# Interface mutations in a minibinder against HPr

The target was the phosphocarrier protein HPr from Anaerococcus.

Target sequence: MYEQKVTLTNEIGLHARPASIFIRAAVKFPCDITVEKNGRSYNAKSIMSVLSMSASNGDELIIRASGDSEEEAVKSLVEVIENKINNQ

Starting binder sequence: SLQAYLTVKRDFRITQGEVKRAIQRVEGGAYSLKQNQKGLEDIREVMRILQEEIDAETDPGIKQLKKQAFAAFKDLEKAIIATIAKQKNQ

A model of the two together, with the target as the first chain:
């Protein structure tokens, strides 16, 4: 298991378009991937789960992966948040 | 598993509520033409992702919940399309 923290700083948070970008990146990896917000865990590969999380500007997320390529998956998703989502 | 099903069911109920509120905002005139056009692109991408999840889903109960979520997003898409048509005729 590998995990890393990342903060959302984009204005609209993890809604429709940013959520789709995140999901598209997550599904590339074979491991189990979760996002934790405020002590609750969400399936990073499920669009309903990610949207239901209602993550907003300023929220701290924990990206966790377990299984094959777990470290690469977490680092890639943190990069997606920091470089693709937070610039929106 | 039962825990996986219950988690998806909870996510669906939250999503369904959010979709209903989004429809109310769209039909209530909350968004400009440009905002609705962007919203239409965004909801279609969400629906495409959800369709891929439905196609890959092997648990019949979870698959049905995902299909119900898709129908809710389809209702939102219809509301946005109708609102765009009204805005273009003004």
């Amino acid at each position: 298991m590998y995990e890393q923290k990342v903060t959302l700083t984009n204005e609209i948070g993890l809604h429709a378009r940013p959520a789709s970008i995140f999901i598209r990146a997550a599904v590339k990896f074979p491991c189990d991937i979760t996002v934790e917000k405020n002590g609750r865990s969400y399936n990073a590969k499920s669009i309903m789960s990610v949207l239901s999380m209602s993550a907003s500007n300023g929220d701290e997320l924990i990206i966790r992966a377990s299984g094959d390529s777990e470290e690469e998956a977490v680092k890639s998703l943190v990069e997606v948040i920091e470089n693709k989502i937070n610039n929106q | 598993s039962l825990q996986a099903y219950l988690t998806v069911k909870r996510d669906f109920r939250i999503t369904q509520g959010e979709v209903k509120r989004a429809i109310q905002r769209v039909e209530g005139g909350a968004y400009s033409l440009k905002q609705n056009q962007k919203g239409l692109e965004d909801i279609r991408e969400v629906m495409r992702i959800l369709q891929e999840e439905i196609d890959a889903e092997t648990d019949p109960g979870i698959k049905q919940l995902k299909k119900q979520a898709f129908a809710a997003f389809k209702d939102l898409e219809k509301a946005i399309i109708a609102t765009i048509a009204k805005q273009k005729n003004q």

All structures and binding outcomes here were computed, with no affinity measurements behind them.

## Trial 1: F12D and I49S

Given F12D and I49S, the binder was predicted to bind far worse than the starting design, the initial baseline. F12 on helix 1 had rested against target M48, and I49 on helix 2 against target S20, R24 and I47. The variant could not be placed reliably, plausibly because polar side chains had replaced this hydrophobic cover.

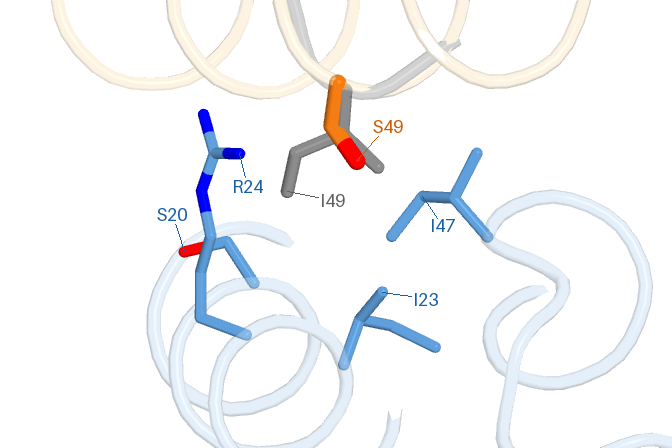
I49S overlaid on the baseline pose, with the old side chain gray, the new one orange, and target S20, I23, R24 and I47 blue. Each close-up shows one of several predicted models, with close polar atoms joined by dashes; the text counts only contacts that most of the models share.

## Trial 2: V46L and L50P

V46L and L50P probably left the binder holding HPr far less tightly. These helix 2 positions had contacted target A16 and I47, respectively, and no dependable complex emerged after mutation. Proline lacks the backbone amide hydrogen that a helix needs, making it the likelier cause, although the larger leucine was not tested alone.

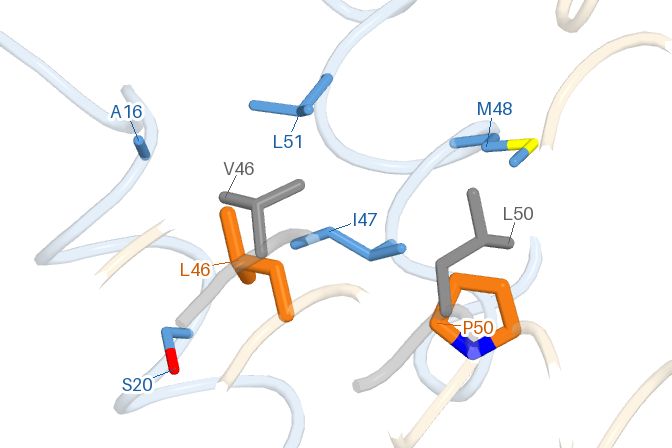
V46L and L50P with target A16, S20, I47, M48 and L51.

## Trial 3: E53R and F73Y

The E53R/F73Y variant was predicted to lose much of its affinity. E53 on helix 2 had touched target S46 and hydrogen-bonded to the backbone of target I47, while F73 on helix 3 lay against target L51. The new binding geometry was uncertain. Arginine cannot replace glutamate as a hydrogen-bond acceptor, and the tyrosine hydroxyl may have suited a nonpolar contact poorly.

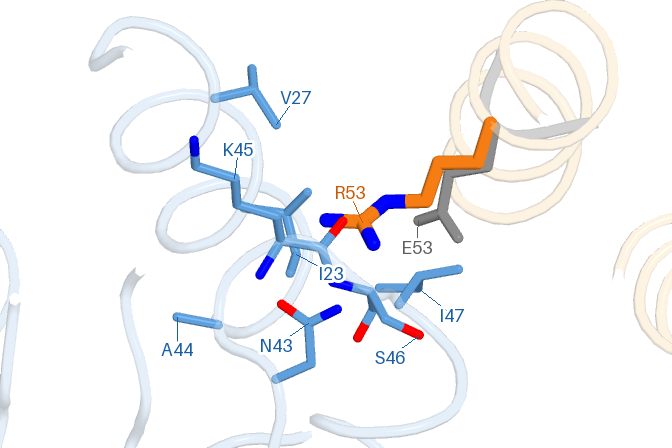
E53R overlaid on the baseline pose, near target K45, S46 and I47.

## Trial 4: E18V and F73I

With E18V and F73I, the binder was expected to bind better. Position 18 on helix 1 gave up its hydrogen bond to target S54, and I73 lost the contact with target L51. Elsewhere, binder R10 and D42 gained contacts with target R40 and R17, respectively, and binder T15 hydrogen-bonded to the backbone of target S52. These indirect gains may have outweighed the local losses. Both mutations entered the baseline.

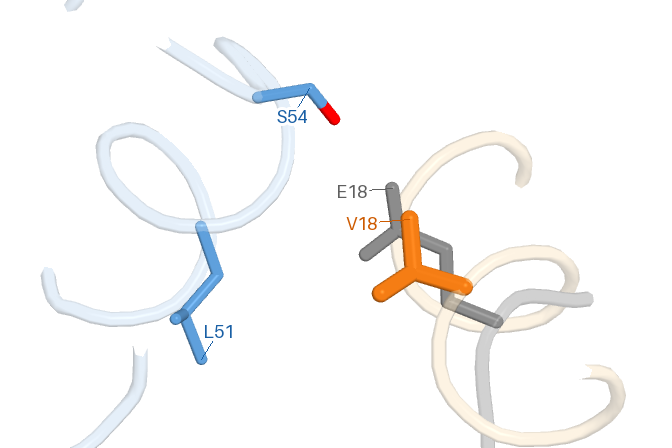
E18V with target L51 and S54.

## Trial 5: R48K, L50P and E52K

R48K, L50P and E52K, all on helix 2, probably loosened binding severely. Binder R48 had only grazed target R24, whereas E52 had formed a salt bridge with it and L50 had met target I47. No reliable arrangement was found. Proline could again have distorted the helix, and K52 put a positive charge where a negative one had complemented the target.

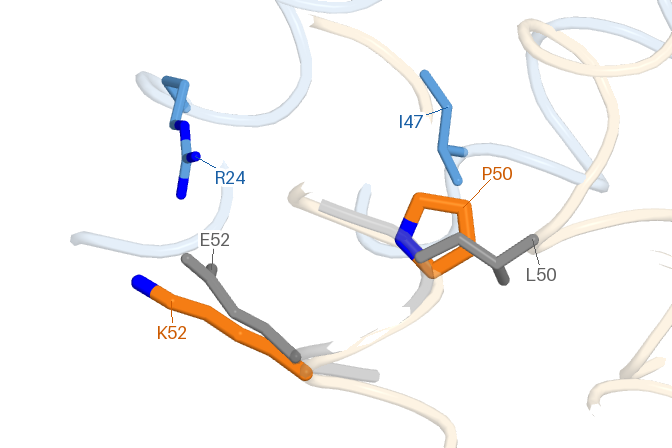
L50P and E52K overlaid on the baseline pose, with target R24 and I47.

## Trial 6: D11E and K38Q

The D11E/K38Q variant gained predicted affinity. On helix 1, E11 kept the hydrogen bond to target S49 but lost aspartate's hydrogen bond to target S52 and salt bridge to target R40. Binder T15 also lost its hydrogen bonds to the target backbone. On helix 2, Q38 removed a positive charge near target R17, and E53 gained a hydrogen bond to target S46. Reduced repulsion may have helped, though neither mutation was isolated. Both were carried forward.

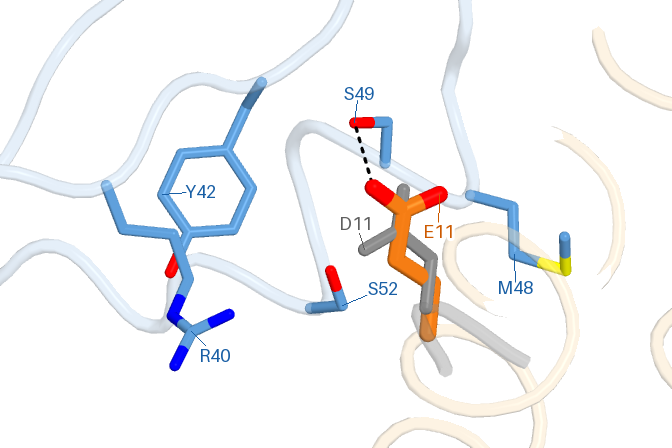
D11E with target R40, S49 and S52.

## Trial 7: E45F and E52N

Given E45F and E52N, the binder was predicted to bind far worse. Each glutamate had formed a salt bridge with target R24. F45 instead lay against target S20, I23 and R24, and N52 made no lasting contact. The binder shifted toward target L14 and H15, while its V46 left target A16 and its I49 left target S20 and R24. The charge pairing may therefore have held helix 2 in position.

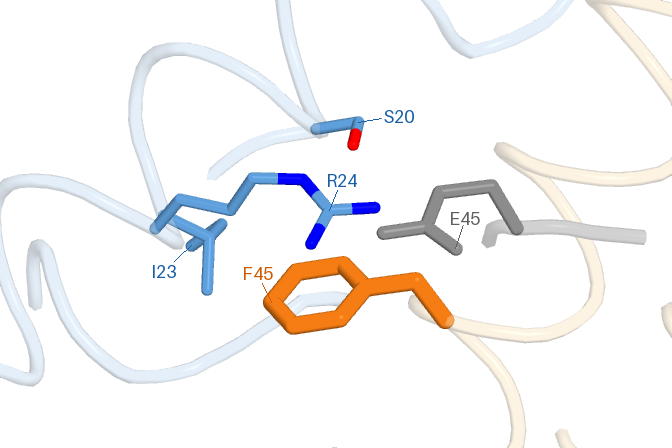
E45F with target S20, I23 and R24.

## Trial 8: R10W, F12M and E53S

R10W, F12M and E53S probably left binding much weaker. W10 still lay against target R40, and M12, like F12 in this baseline, only brushed target M48. The clearest loss was at binder position 53, where serine appeared too short to reproduce glutamate's hydrogen bonds to target S46 and the backbone of target I47.

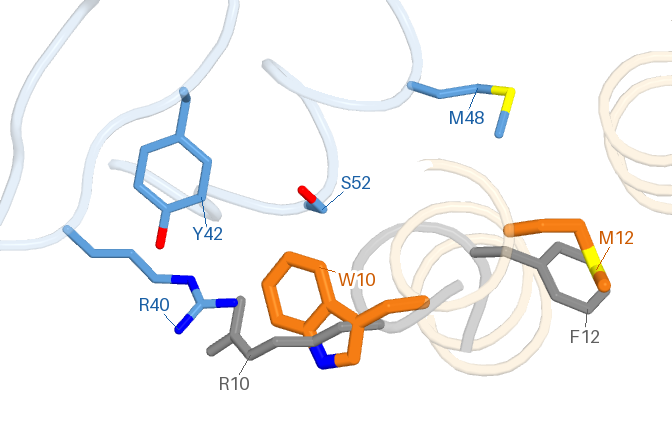
R10W and F12M with target R40, Y42, M48 and S52.

## Trial 9: R10M, E11K and F12W

The R10M/E11K/F12W variant suffered a large loss of computed affinity, and its placement was unresolved. E11 had hydrogen-bonded to target S49, and lysine reversed its charge in the neighborhood of target R40. That reversal was a plausible cause, but the loss of binder R10 or the bulk of W12 could also have contributed.

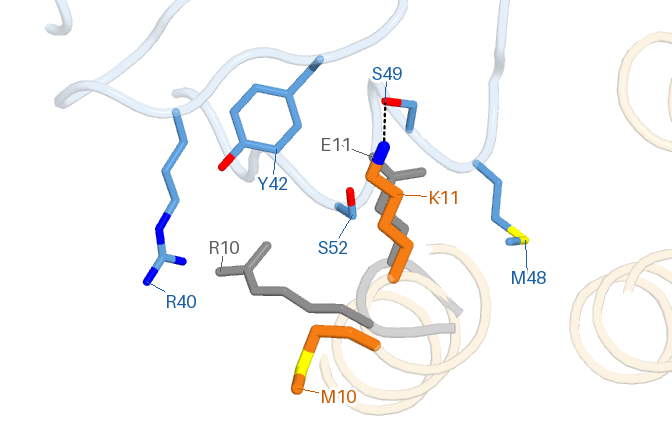
E11K and R10M with target R40, S49 and S52.

## Trial 10: E11S, E45D and I49D

With E11S, E45D and I49D, the binder was expected to bind far worse. S11 hydrogen-bonded to target S52 instead of S49. Binder D49 formed a hydrogen bond to target S20 and a salt bridge to target R24, but binder positions 45 and 52 lost their bridges to that arginine. The new bonds may not have repaid the cost of placing a charge against hydrophobic target I23 and I47.

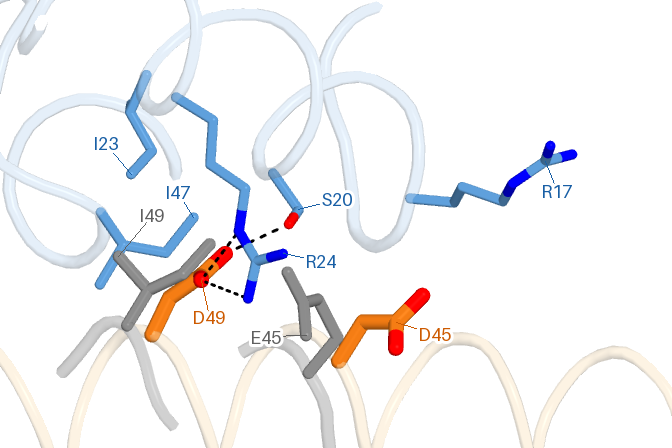
I49D and E45D with target R17, S20, I23, R24 and I47.

## Trial 11: E45S and E52Q

E45S and E52Q probably left the binder attached less tightly. S45 replaced its salt bridge to target R24 with a hydrogen bond, Q52 had no persistent contact, and binder A69 left target M48. The penalty was smaller than for E45F/E52N, suggesting that a small polar residue could partly stand in for the acid.

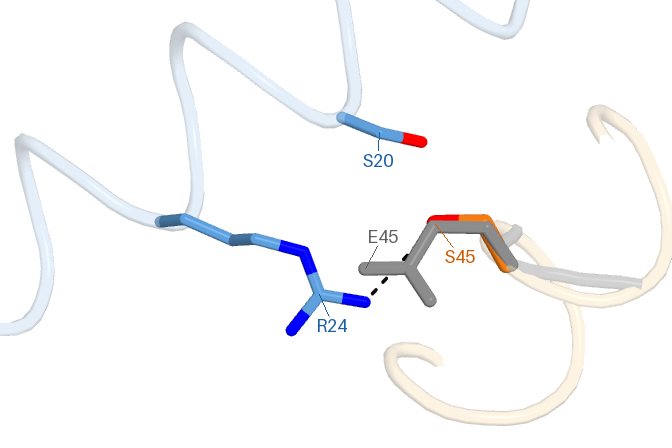
E45S with target S20 and R24.

## Trial 12: I49S, E52Y and E53F

The I49S/E52Y/E53F variant was predicted to lose affinity sharply. No trustworthy complex was obtained. Helix 2 had been stripped of the isoleucine covering target I23 and I47, an acid paired with target R24, and the acceptor for target S46 and the I47 backbone. Their separate contributions could not be resolved.

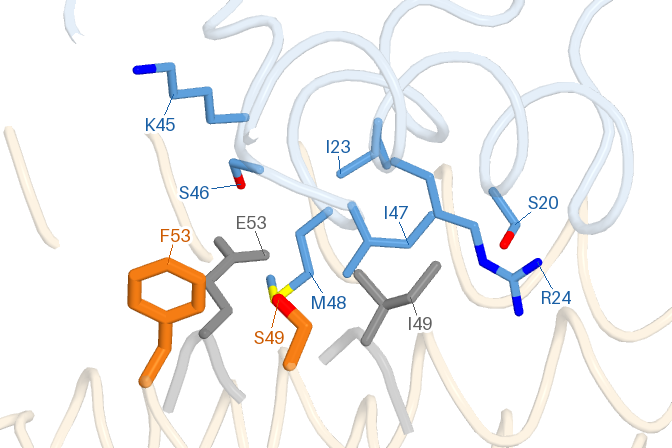
E53F and I49S with target I23, R24, S46 and I47.

## Trial 13: Q38H and L50M

Given Q38H and L50M, the binder was predicted to bind about as well as before. H38 lost a marginal contact with target R17, while M50 took over leucine's place against target I47, consistent with a need for a flexible or aliphatic hydrophobic residue. Binder E53 lost its hydrogen bond to target S46 but gained packing against target I47, and binder A69 left target M48. The baseline was retained.

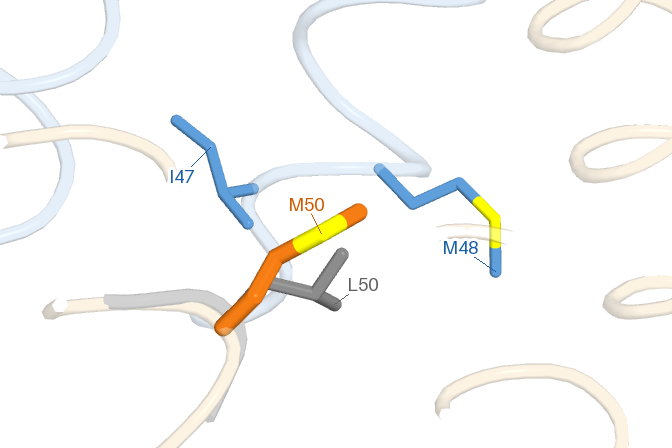
L50M with target I47 and M48.

## Trial 14: R10W, E11N and E52Y

R10W, E11N and E52Y probably weakened binding greatly. W10 maintained contact with target R40, N11 hydrogen-bonded to target S52 in place of S49, and Y52 no longer engaged target R24. Removing acids near the target's arginines may have cost more than was gained from new packing of binder V8 and V46 against target M48 and I47, respectively.

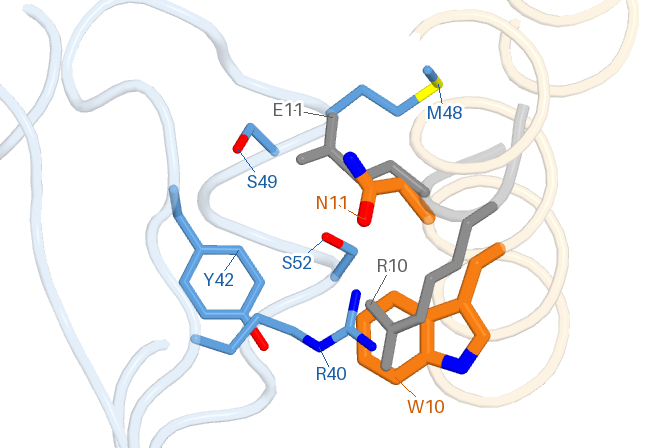
E11N and R10W with target R40, S49 and S52.

## Trial 15: F12L, V18Q and I73F

The F12L/V18Q/I73F variant gained modelled affinity. Neither V18 nor I73 had engaged HPr consistently. Q18 now hydrogen-bonded to target S54 and the backbone of target L51, as its long amide side chain allows, and the restored F73 again met target L51. Binder L12 remained at the fringe of target M48. The added contacts offered a likely explanation, and all three mutations joined the baseline.

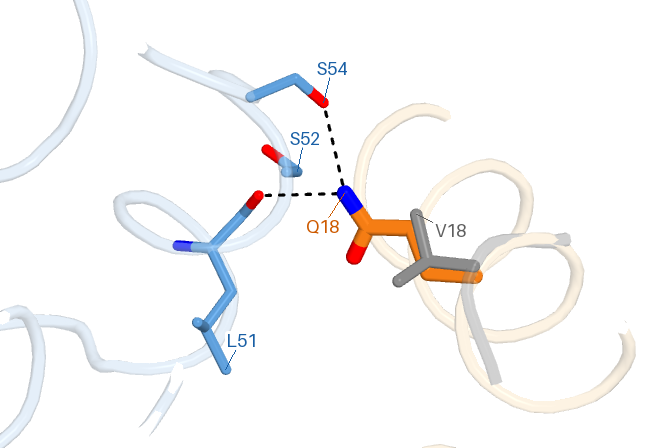
V18Q with target L51, S52 and S54.

## Trial 16: I14Q and L50Y

With I14Q and L50Y, the binder was expected to bind worse. I14 on helix 1 had sat against target S52, whereas Q14 only skimmed target R40 and S52. Binder Y50 kept contact with target I47 and also reached target M48. Looser packing at position 14 or tyrosine's bulk may have been responsible, and neither mutation was kept.

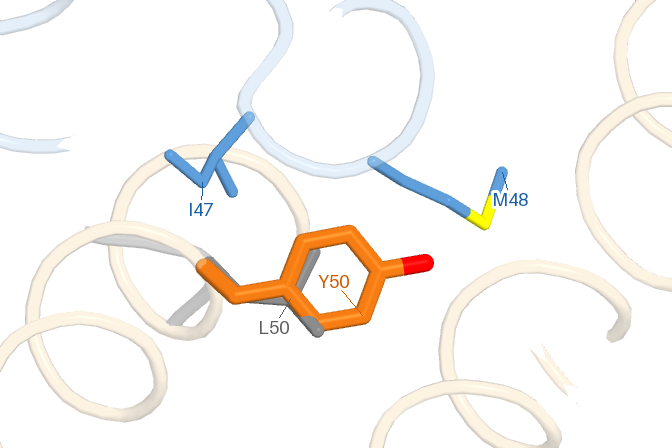
L50Y with target I47 and M48.

## Final design and interface preferences

The best design came from trial 15 and was predicted to bind far better than the start. Its net mutations were D11E, F12L, E18Q and K38Q.

Final binder sequence: SLQAYLTVKRELRITQGQVKRAIQRVEGGAYSLKQNQQGLEDIREVMRILQEEIDAETDPGIKQLKKQAFAAFKDLEKAIIATIAKQKNQ

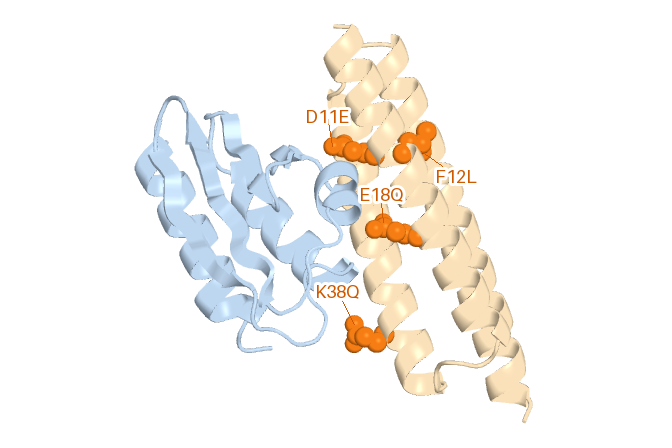
The final complex, with HPr pale blue, the binder pale orange, and side chains that differ from the start as orange spheres.

The predictions favored a hydrophobic center flanked by acids. On helix 2, V46 met target A16, I49 covered target I23 and I47, and leucine or methionine at position 50 contacted target I47. Binder E45 and E52 paired with target R24, while binder E53 hydrogen-bonded to target S46 and the I47 backbone.

On helix 1, the preferred design placed glutamate at position 11 by target S49, isoleucine at 14 against target S52, and glutamine at 18 by target L51 and S54. Helix 3 supplied nonpolar A69 and F73 against target M48 and L51, and binder position 38 was neutral near target R17.

The predictions disfavored proline at binder position 50, polar residues at 49, and loss of the acids at 11, 45, 52 and 53. Because every trial combined mutations, these preferences remained inferences from their joint effects.